Substitutions at the interface between an antibody Fv and TusB

The target is TusB, a subunit of a sulfurtransferase complex from Idiomarina. The sequence used, which may represent a single domain, is: MNTLHWVRDNSLSAWLEMHSHLLGQDDAFLVSEQALKTLPDSSPVAQTIYARKSDIESSKATEPSYLVVKSDAEWVELVLSFQQQMTW

The site comprises a helix bearing both hydrophobic and acidic side chains, together with neighbouring strands and loops that contribute arginines and glutamines. The binder is an antibody Fv with the starting sequence: VH: QITLKESGPTLVKPTQTLTLTCSFSGFSLDEFLIGVGWIRQPPGKALEWLALIFRHGNGHHTTSLKTRLTISKDTSKNQVVLTMTNMDPVDTATYYCARAVVHSSNLAISFDIWGQGTTVTVSS VL: ELVLTQPPSVSAAPGQKVTISCSGSSSNIGLGYVSWYQQLPGTAPKLLIYDNNKRPSGIPDRFSGSKSGTSATLGITGLQTGDEADYYCGTHDIFQFERVFGGGTELTVL

Co-folded model of the target and the binder:
């Protein structure tokens, strides 16, 4: 079962310290708000890290090269493509 | 013209597995933001959502019945199949399949075209 | 199991206006989007309203929808005897991939 972890209020680093035991090999991340604003320069995980283009634009966050950006329509498709979604 | 039709057994014994097929025409599950859902309605009671499937083929199920439900598709046949295990008399209902459409970017989904429904009775 | 709260029945005379309420919570109606369905006796439901206030093609403008806070409202003006039906609101929980319907409202046109 693959899970999309939507991380918002905490940095991705903080999420990993608290919850890395929940991370499956086929999982992925969607980051927004604080998690998006605090992304490190290099990826802290092997899993794909996604962001919604409108969230990047509204927060004026920098886009590390590992970040996979989705339009609003692509974002809906992304969420629907996972068997499980967890919001943090 | 978009149509959906439910088929399957109308009488099922307790503990048996129910398998329902939704056959549809006028759209494809390869289409962007288009899916098929299953909704049931016990006699004289409210609508209850059961499951959804979109083009990626991942099933999404109501939490209370998640362990009993499986939804799958056959895109080449324009069919969606719902399987529900361990049937009980309380599962007696009319079962509908419906086209699901995403109308907004926050996962707002509506069921815009419905099949006629098939009534399933669970009794010994 | 958890459904949105609707009045069990409403009635009004032909030509009048009726409103049907749907009460939920911040995680569903508050942050989400509401749809409304009409179910004529012995038939499948039919979509009347999506995205809180939008009508699909073929739905007359005497059907309207609105949302305020954690409540949604379906309005029907110019009531006709053919409007006698059960009406359901539907929405989703924004934090879970869960779809929820209201308990339904029986409309009688007297």
């Amino acid at each position: 079962m693959n899970t999309l972890h939507w991380v918002r209020d905490n940095s991705l680093s903080a999420w990993l310290e608290m919850h890395s035991h929940l991370l499956g090999q086929d999982d992925a991340f969607l980051v927004s708000e604080q998690a998006l604003k605090t992304l490190p320069d290099s990826s802290p995980v092997a899993q794909t890290i996604y962001a919604r283009k409108s969230d990047i634009e509204s927060s004026k966050a920098t886009e590390p090269s590992y970040l996979v950006v989705k339009s609003d329509a692509e974002w809906v498709e992304l969420v629907l493509s996972f068997q499980q979604q967890m919001t943090w | 013209q978009i149509t959906l039709k439910e088929s399957g057994p109308t009488l099922v014994k307790p503990t048996q597995t129910l398998t329902l097929t939704c056959s549809f025409s006028g759209f494809s599950l390869d289409e962007f933001l288009i899916g098929v859902g299953w909704i049931r309605q016990p006699p004289g009671k409210a609508l209850e959502w059961l499951a959804l499937i979109f083009r990626h083929g991942n099933g999404h199920h109501t939490t209370s019945l998640k362990t009993r439900l499986t939804i799958s598709k056959d895109t080449s046949k324009n069919q969606v199949v719902l399987t529900m295990t361990n049937m009980d008399p309380v599962d007696t209902a009319t079962y509908y399949c419906a086209r699901a459409v995403v109308h907004s970017s926050n996962l707002a989904i509506s069921f815009d075209i419905w099949g006629q429904g098939t009534t399933v009775t669970v009794s010994s | 199991e958890l459904v949105l709260t609707q009045p069990p029945s409403v009635s009004a005379a032909p030509g009048q206006k009726v409103t049907i309420s749907c009460s939920g919570s911040s995680s569903n109606i508050g942050l989400g989007y509401v749809s409304w369905y009409q179910q004529l006796p012995g038939t499948a439901p039919k979509l009347l309203i999506y995205d809180n206030n939008k009508r699909p093609s073929g739905i007359p403008d005497r059907f309207s929808g609105s949302k305020s806070g954690t409540s949604a409202t379906l309005g029907i003006t110019g009531l006709q005897t053919g409007d006698e039906a059960d009406y359901y609101c539907g929405t989703h929980d924004i934090f879970q991939f869960e779809r929820v319907f209201g308990g339904g409202t029986e409309l009688t046109v007297l």

Binder residues carry the prefix H: or L: for the heavy or light chain, while target residues have none. Numbering runs sequentially along each chain rather than following an antibody scheme. All structures and binding effects are computed, not measured.

In the starting design, the heavy chain covers the helix from Asp72 to Ser81, and the light chain reaches Arg8 and Thr87. Each new design derives from the best design so far and is compared with it.

The first design combines H:H60Y and H:A108S. H:His60, in CDR-H2, rests against Leu80 and hydrogen-bonds to its backbone, whereas H:Ala108, in CDR-H3, has no persistent target contact. The design comes out behind in the prediction. No reliable binding geometry emerges, so the loss cannot be traced to either substitution.

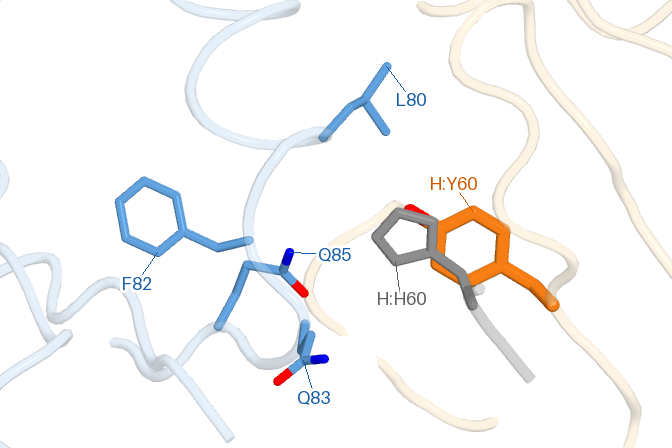
H:H60Y near Leu80, Phe82, Gln83 and Gln85, with the old side chain in gray, the new one in orange and target residues in blue. Throughout, dashed lines are the polar contacts of just the one model drawn; the text counts only contacts that most of the models share.

The next design carries H:L33R, H:H56L and H:S105Y. H:Leu33, in CDR-H1, lies against Val76 and Glu77. H:His56, in CDR-H2, hydrogen-bonds to Glu77 and touches Ser81. H:Ser105, in CDR-H3, contacts Asp72 and makes a backbone hydrogen bond to Arg52. Predicted affinity is lower, and the complex is too uncertain to show which change is responsible.

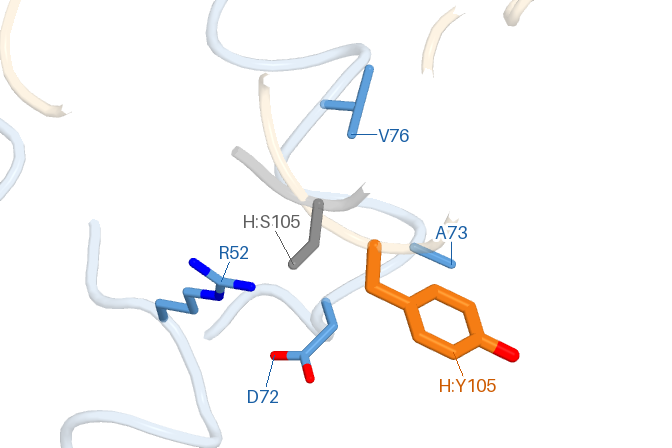
H:S105Y with Arg52, Asp72, Ala73 and Val76.

H:R55G alters the CDR-H2 arginine that forms a salt bridge with Glu77. This design falls behind in the prediction. Its placement on the target is uncertain, but glycine cannot pair with a carboxylate, making the missing salt bridge a likely cause.

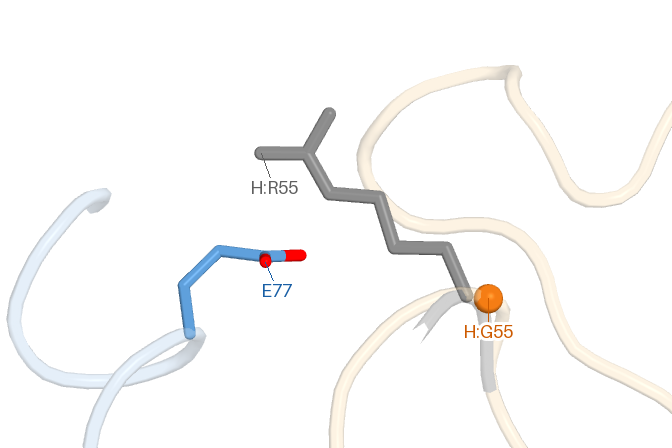
H:R55G beside Glu77, superimposed on the earlier design's pose.

Another design joins H:H56D, H:H60P and L:F97L. The two histidines hydrogen-bond to Glu77 and the Leu80 backbone, respectively, while L:Phe97, in CDR-L3, only grazes Gln85. Predicted affinity is lower, with no dependable structure to interpret. Aspartate may be repelled by Glu77, and proline may distort CDR-H2.

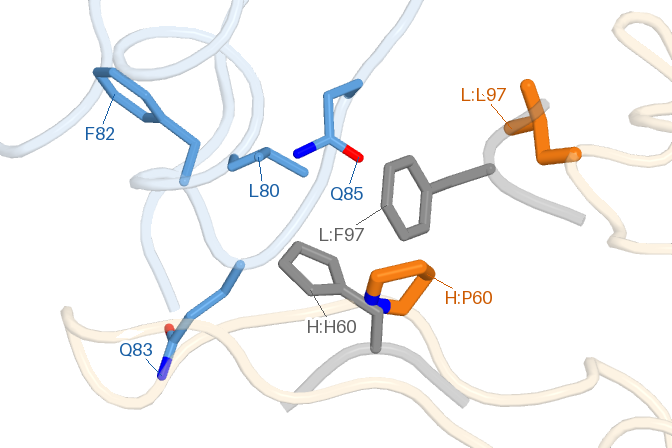
L:F97L and H:H60P near Leu80, Gln83 and Gln85, superimposed on the earlier pose.

H:H56Y, H:S105V and L:F95W together change the histidine at Glu77, the serine at Arg52 and Asp72, and the CDR-L3 phenylalanine lying against Arg8 and Thr87. The prediction puts this design behind. The larger rings may fit poorly, although the new contacts cannot be established.

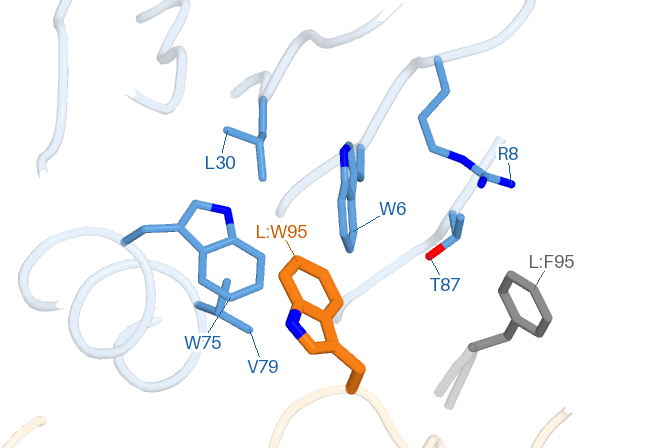
L:F95W near Trp6, Arg8 and Thr87, superimposed on the earlier pose.

The combination of H:S105E, H:L107Y and L:F95Q changes the same serine and phenylalanine, along with H:Leu107 of CDR-H3, which sits on a hydrophobic patch of Trp75, Val76, Val79 and Leu80. Predicted affinity drops, and the binding geometry is unresolved. A glutamate near Asp72 or a larger, more polar residue on the patch could each be unfavorable.

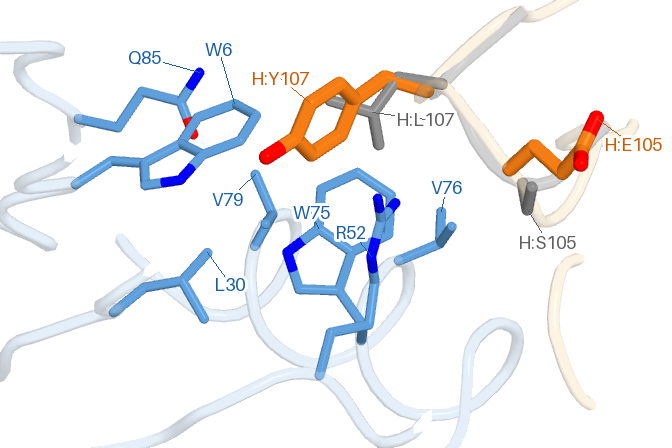
H:L107Y and H:S105E with Arg52, Trp75, Val76 and Val79.

H:L107W changes only the leucine on that patch. The design comes out behind in the prediction and has no well-defined orientation on the target. Since tryptophan is also hydrophobic, size or shape is the more probable difficulty. The starting design remains the best design so far.

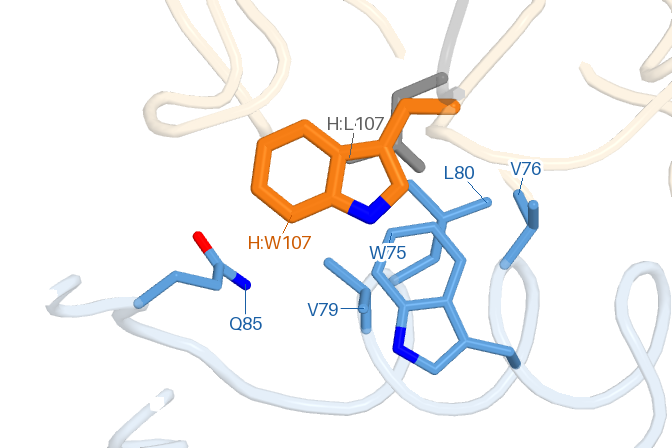
H:L107W with Trp75, Val76, Val79 and Leu80.

The following design pairs H:F32P with L:H92L. H:Phe32, in CDR-H1, lies against Ala73 and Glu77, and L:His92, in CDR-L3, makes no consistent target contact. Predicted affinity is much higher, and both substitutions are carried forward. The proline only brushes Glu77, and the leucine remains off the target. Elsewhere, H:His56 gains contact with Leu80, H:Leu107 reaches Trp6, and the L:Ile94 backbone hydrogen-bonds to Thr87, while H:His60 releases Leu80 and H:Val102 leaves Val76. This suggests that the loops settle differently on the site, though neither substitution can be credited alone.

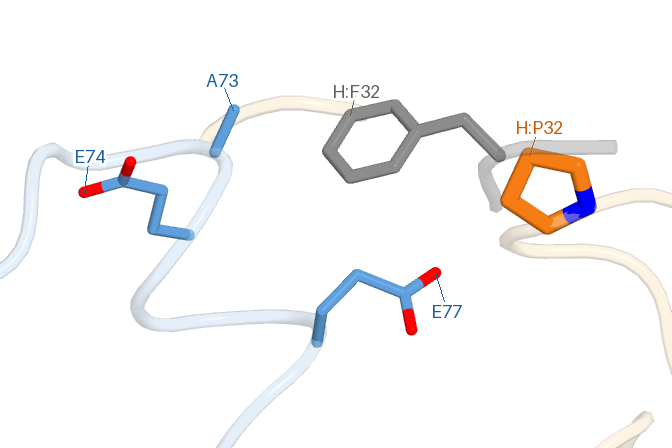
H:F32P with Ala73, Glu74 and Glu77.

H:S105Y is then made by itself, at the serine that touches Asp72 and bonds to Arg52 through its backbone. The result is a lower predicted affinity. Tyrosine keeps both interactions and adds Ala73, but H:Val102 loses contact with Leu80. The ring may shift CDR-H3 at a cost that outweighs the extra packing.

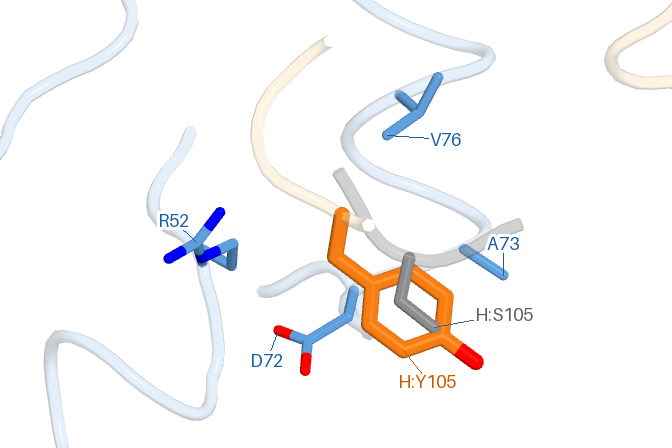
H:S105Y beside Arg52, Asp72 and Ala73.

L:Q96R replaces a CDR-L3 glutamine that has no lasting target contact. The design comes out about level in the prediction and is not retained. Arginine likewise finds no partner, although the adjacent L:Phe95 picks up contact with Arg8.

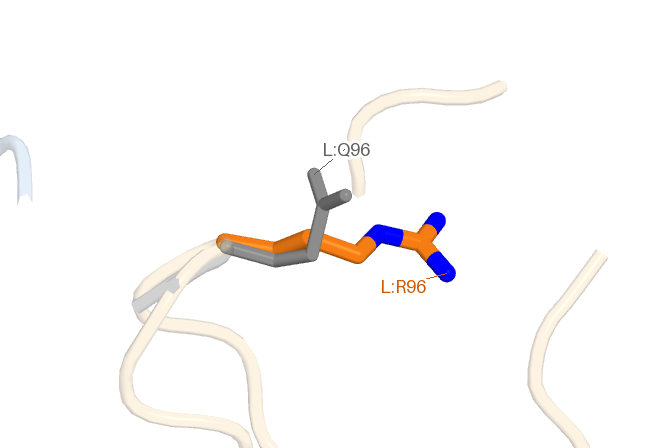
L:Q96R, with no target residue close enough to be drawn.

The next design combines H:S105Y, H:N106E and L:L31E. Beside the serine at Arg52 and Asp72, H:Asn106 makes only glancing contact with Arg52, Trp75 and Val76, while L:Leu31, in CDR-L1, just reaches Arg8. The design comes out ahead in the prediction and becomes the best design so far. H:Glu106 forms a salt bridge with Arg52, and L:Glu31 forms another with Arg8. H:Tyr105 contacts Asp72 and Ala73 but lacks the bond to Arg52, H:Pro32 settles against Glu77, and H:Val102 moves from Leu80 to Val76. Because the tyrosine alone is unfavorable, the gain probably comes from one or both glutamates complementing the target's arginines.

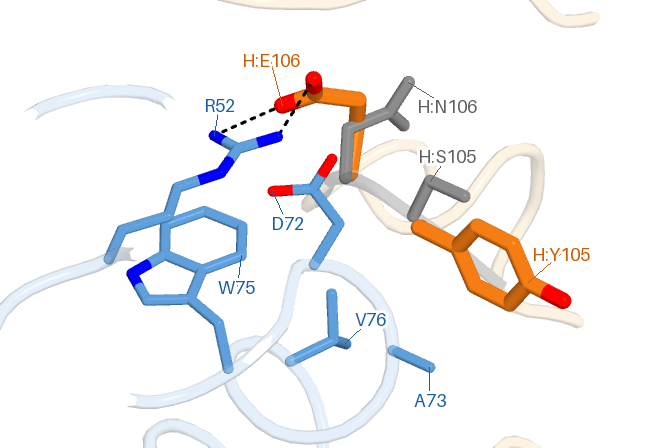
H:S105Y and H:N106E with Arg52, Asp72, Ala73 and Trp75.

H:P32D and L:F95R replace the proline against Glu77 and the phenylalanine against Thr87. Predicted affinity is much lower. Both contacts persist, but H:Asp32 places a negative charge near Glu77, and L:Arg95 places a positive one near Arg8. Repulsion at either position plausibly outweighs a new salt bridge from L:Arg95 to Asp9 and a new hydrogen bond from H:Lys66 to Gln84.

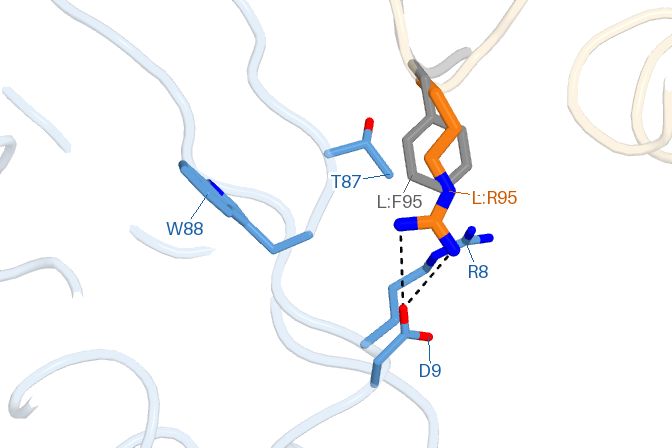
L:F95R with Arg8, Asp9, Thr87 and Trp88.

H:L33Y, H:H56T and H:L107W all face the helix. At this stage H:Leu33 contacts Val76 and Glu77, with a backbone hydrogen bond to the latter. H:His56 bonds to Glu77 and the Leu80 backbone, and H:Leu107 rests on Trp75 and Val79. The design falls far behind in the prediction and yields no trustworthy complex. Crowding by the aromatic rings is possible, consistent with H:L107W alone, and threonine may be too short to replace histidine.

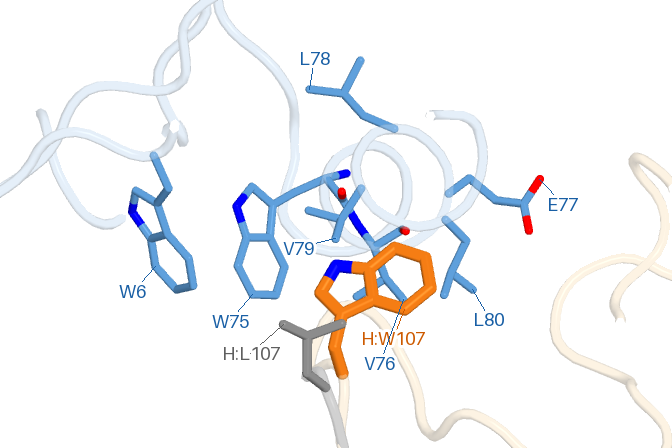
H:L107W near Trp6, Trp75 and Val79, superimposed on the earlier pose.

L:Q96R is next made in the design carrying both new glutamates, where the glutamine still lacks a regular target partner. Predicted affinity is essentially unchanged. The arginine does not engage the target, and the glutamine is kept.

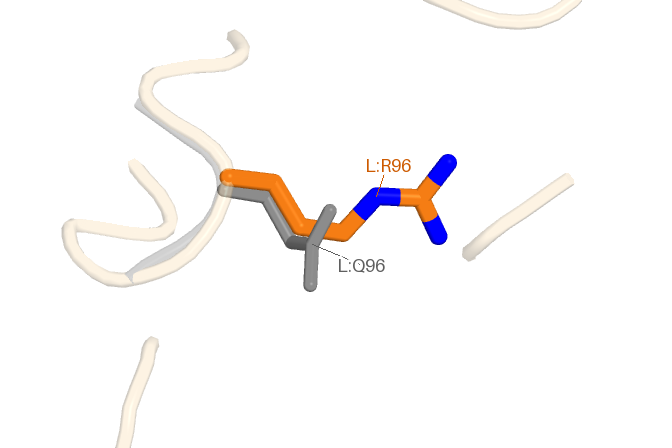
L:Q96R, with no target residue within drawing range.

L:R99W replaces a CDR-L3 arginine that also makes no sustained target contact. Predicted affinity is higher, and the substitution is carried forward. Tryptophan makes no such contact either, so the interface contacts do not explain the gain. An indirect effect on loop conformation is possible.

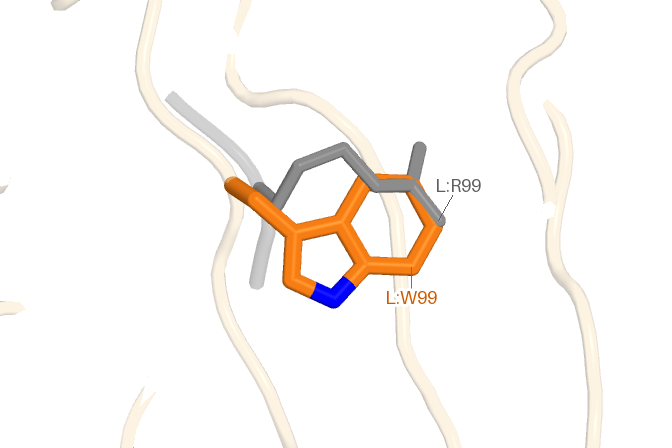
L:R99W, with no target residue near enough to appear.

H:P32V and H:H56L change the proline against Glu77 and the histidine that hydrogen-bonds to Glu77 while touching Leu80 and Ser81. This design comes out behind in the prediction. Both new residues contact Glu77, but leucine loses the histidine's other interactions. H:Leu33 also loses its bond to Glu77, and H:Asn58 releases Ser81 and Gln83. Although H:His60 and H:Leu107 regain contact with Leu80, the depleted hydrogen-bond network probably matters more.

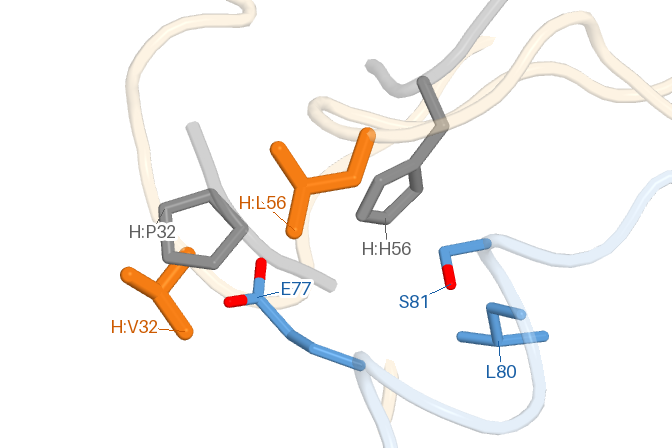
H:H56L and H:P32V with Glu77, Leu80 and Ser81.

The best design overall carries H:F32P, H:S105Y, H:N106E, L:L31E, L:H92L and L:R99W. Its interface is modelled with confidence, and its predicted affinity is much higher than that of the starting design. Its sequence is: VH: QITLKESGPTLVKPTQTLTLTCSFSGFSLDEPLIGVGWIRQPPGKALEWLALIFRHGNGHHTTSLKTRLTISKDTSKNQVVLTMTNMDPVDTATYYCARAVVHSYELAISFDIWGQGTTVTVSS VL: ELVLTQPPSVSAAPGQKVTISCSGSSSNIGEGYVSWYQQLPGTAPKLLIYDNNKRPSGIPDRFSGSKSGTSATLGITGLQTGDEADYYCGTLDIFQFEWVFGGGTELTVL

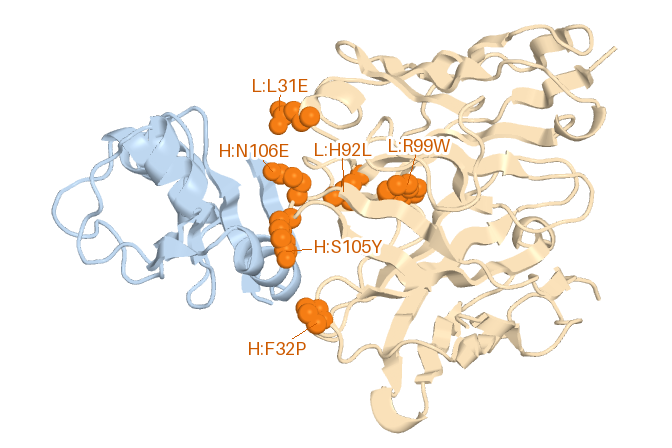
The whole final complex, with the target in pale blue, the binder in pale orange and side chains that differ from the start as orange spheres.

For this target, the predictions favor a binder that matches charge locally. Glu77 is met by the positive H:Arg55 and by hydrogen bonds from H:His56 and the H:Leu33 backbone, with H:Asn58 extending the network to the backbones of Ser81 and Phe82. Arg52 and Arg8 are met by the acidic H:Glu106 and L:Glu31. Nonpolar packing completes the interface: H:Leu33 and H:Val102 on Val76, H:Phe54 on Leu80, H:Leu107 on Trp6 and Trp75, and L:Phe95 and L:Phe97 on Thr87 and Val79. The predictions also favor H:Pro32 together with L:Leu92, and separately L:Trp99, perhaps through loop shape.

They disfavor removing H:Arg55 or enlarging H:Leu107, and H:Tyr105 brings no benefit by itself. On evidence from combined substitutions only, they also argue against replacing H:His56 or H:Leu33, and against placing an acidic side chain beside Glu77 or a basic one beside Arg8.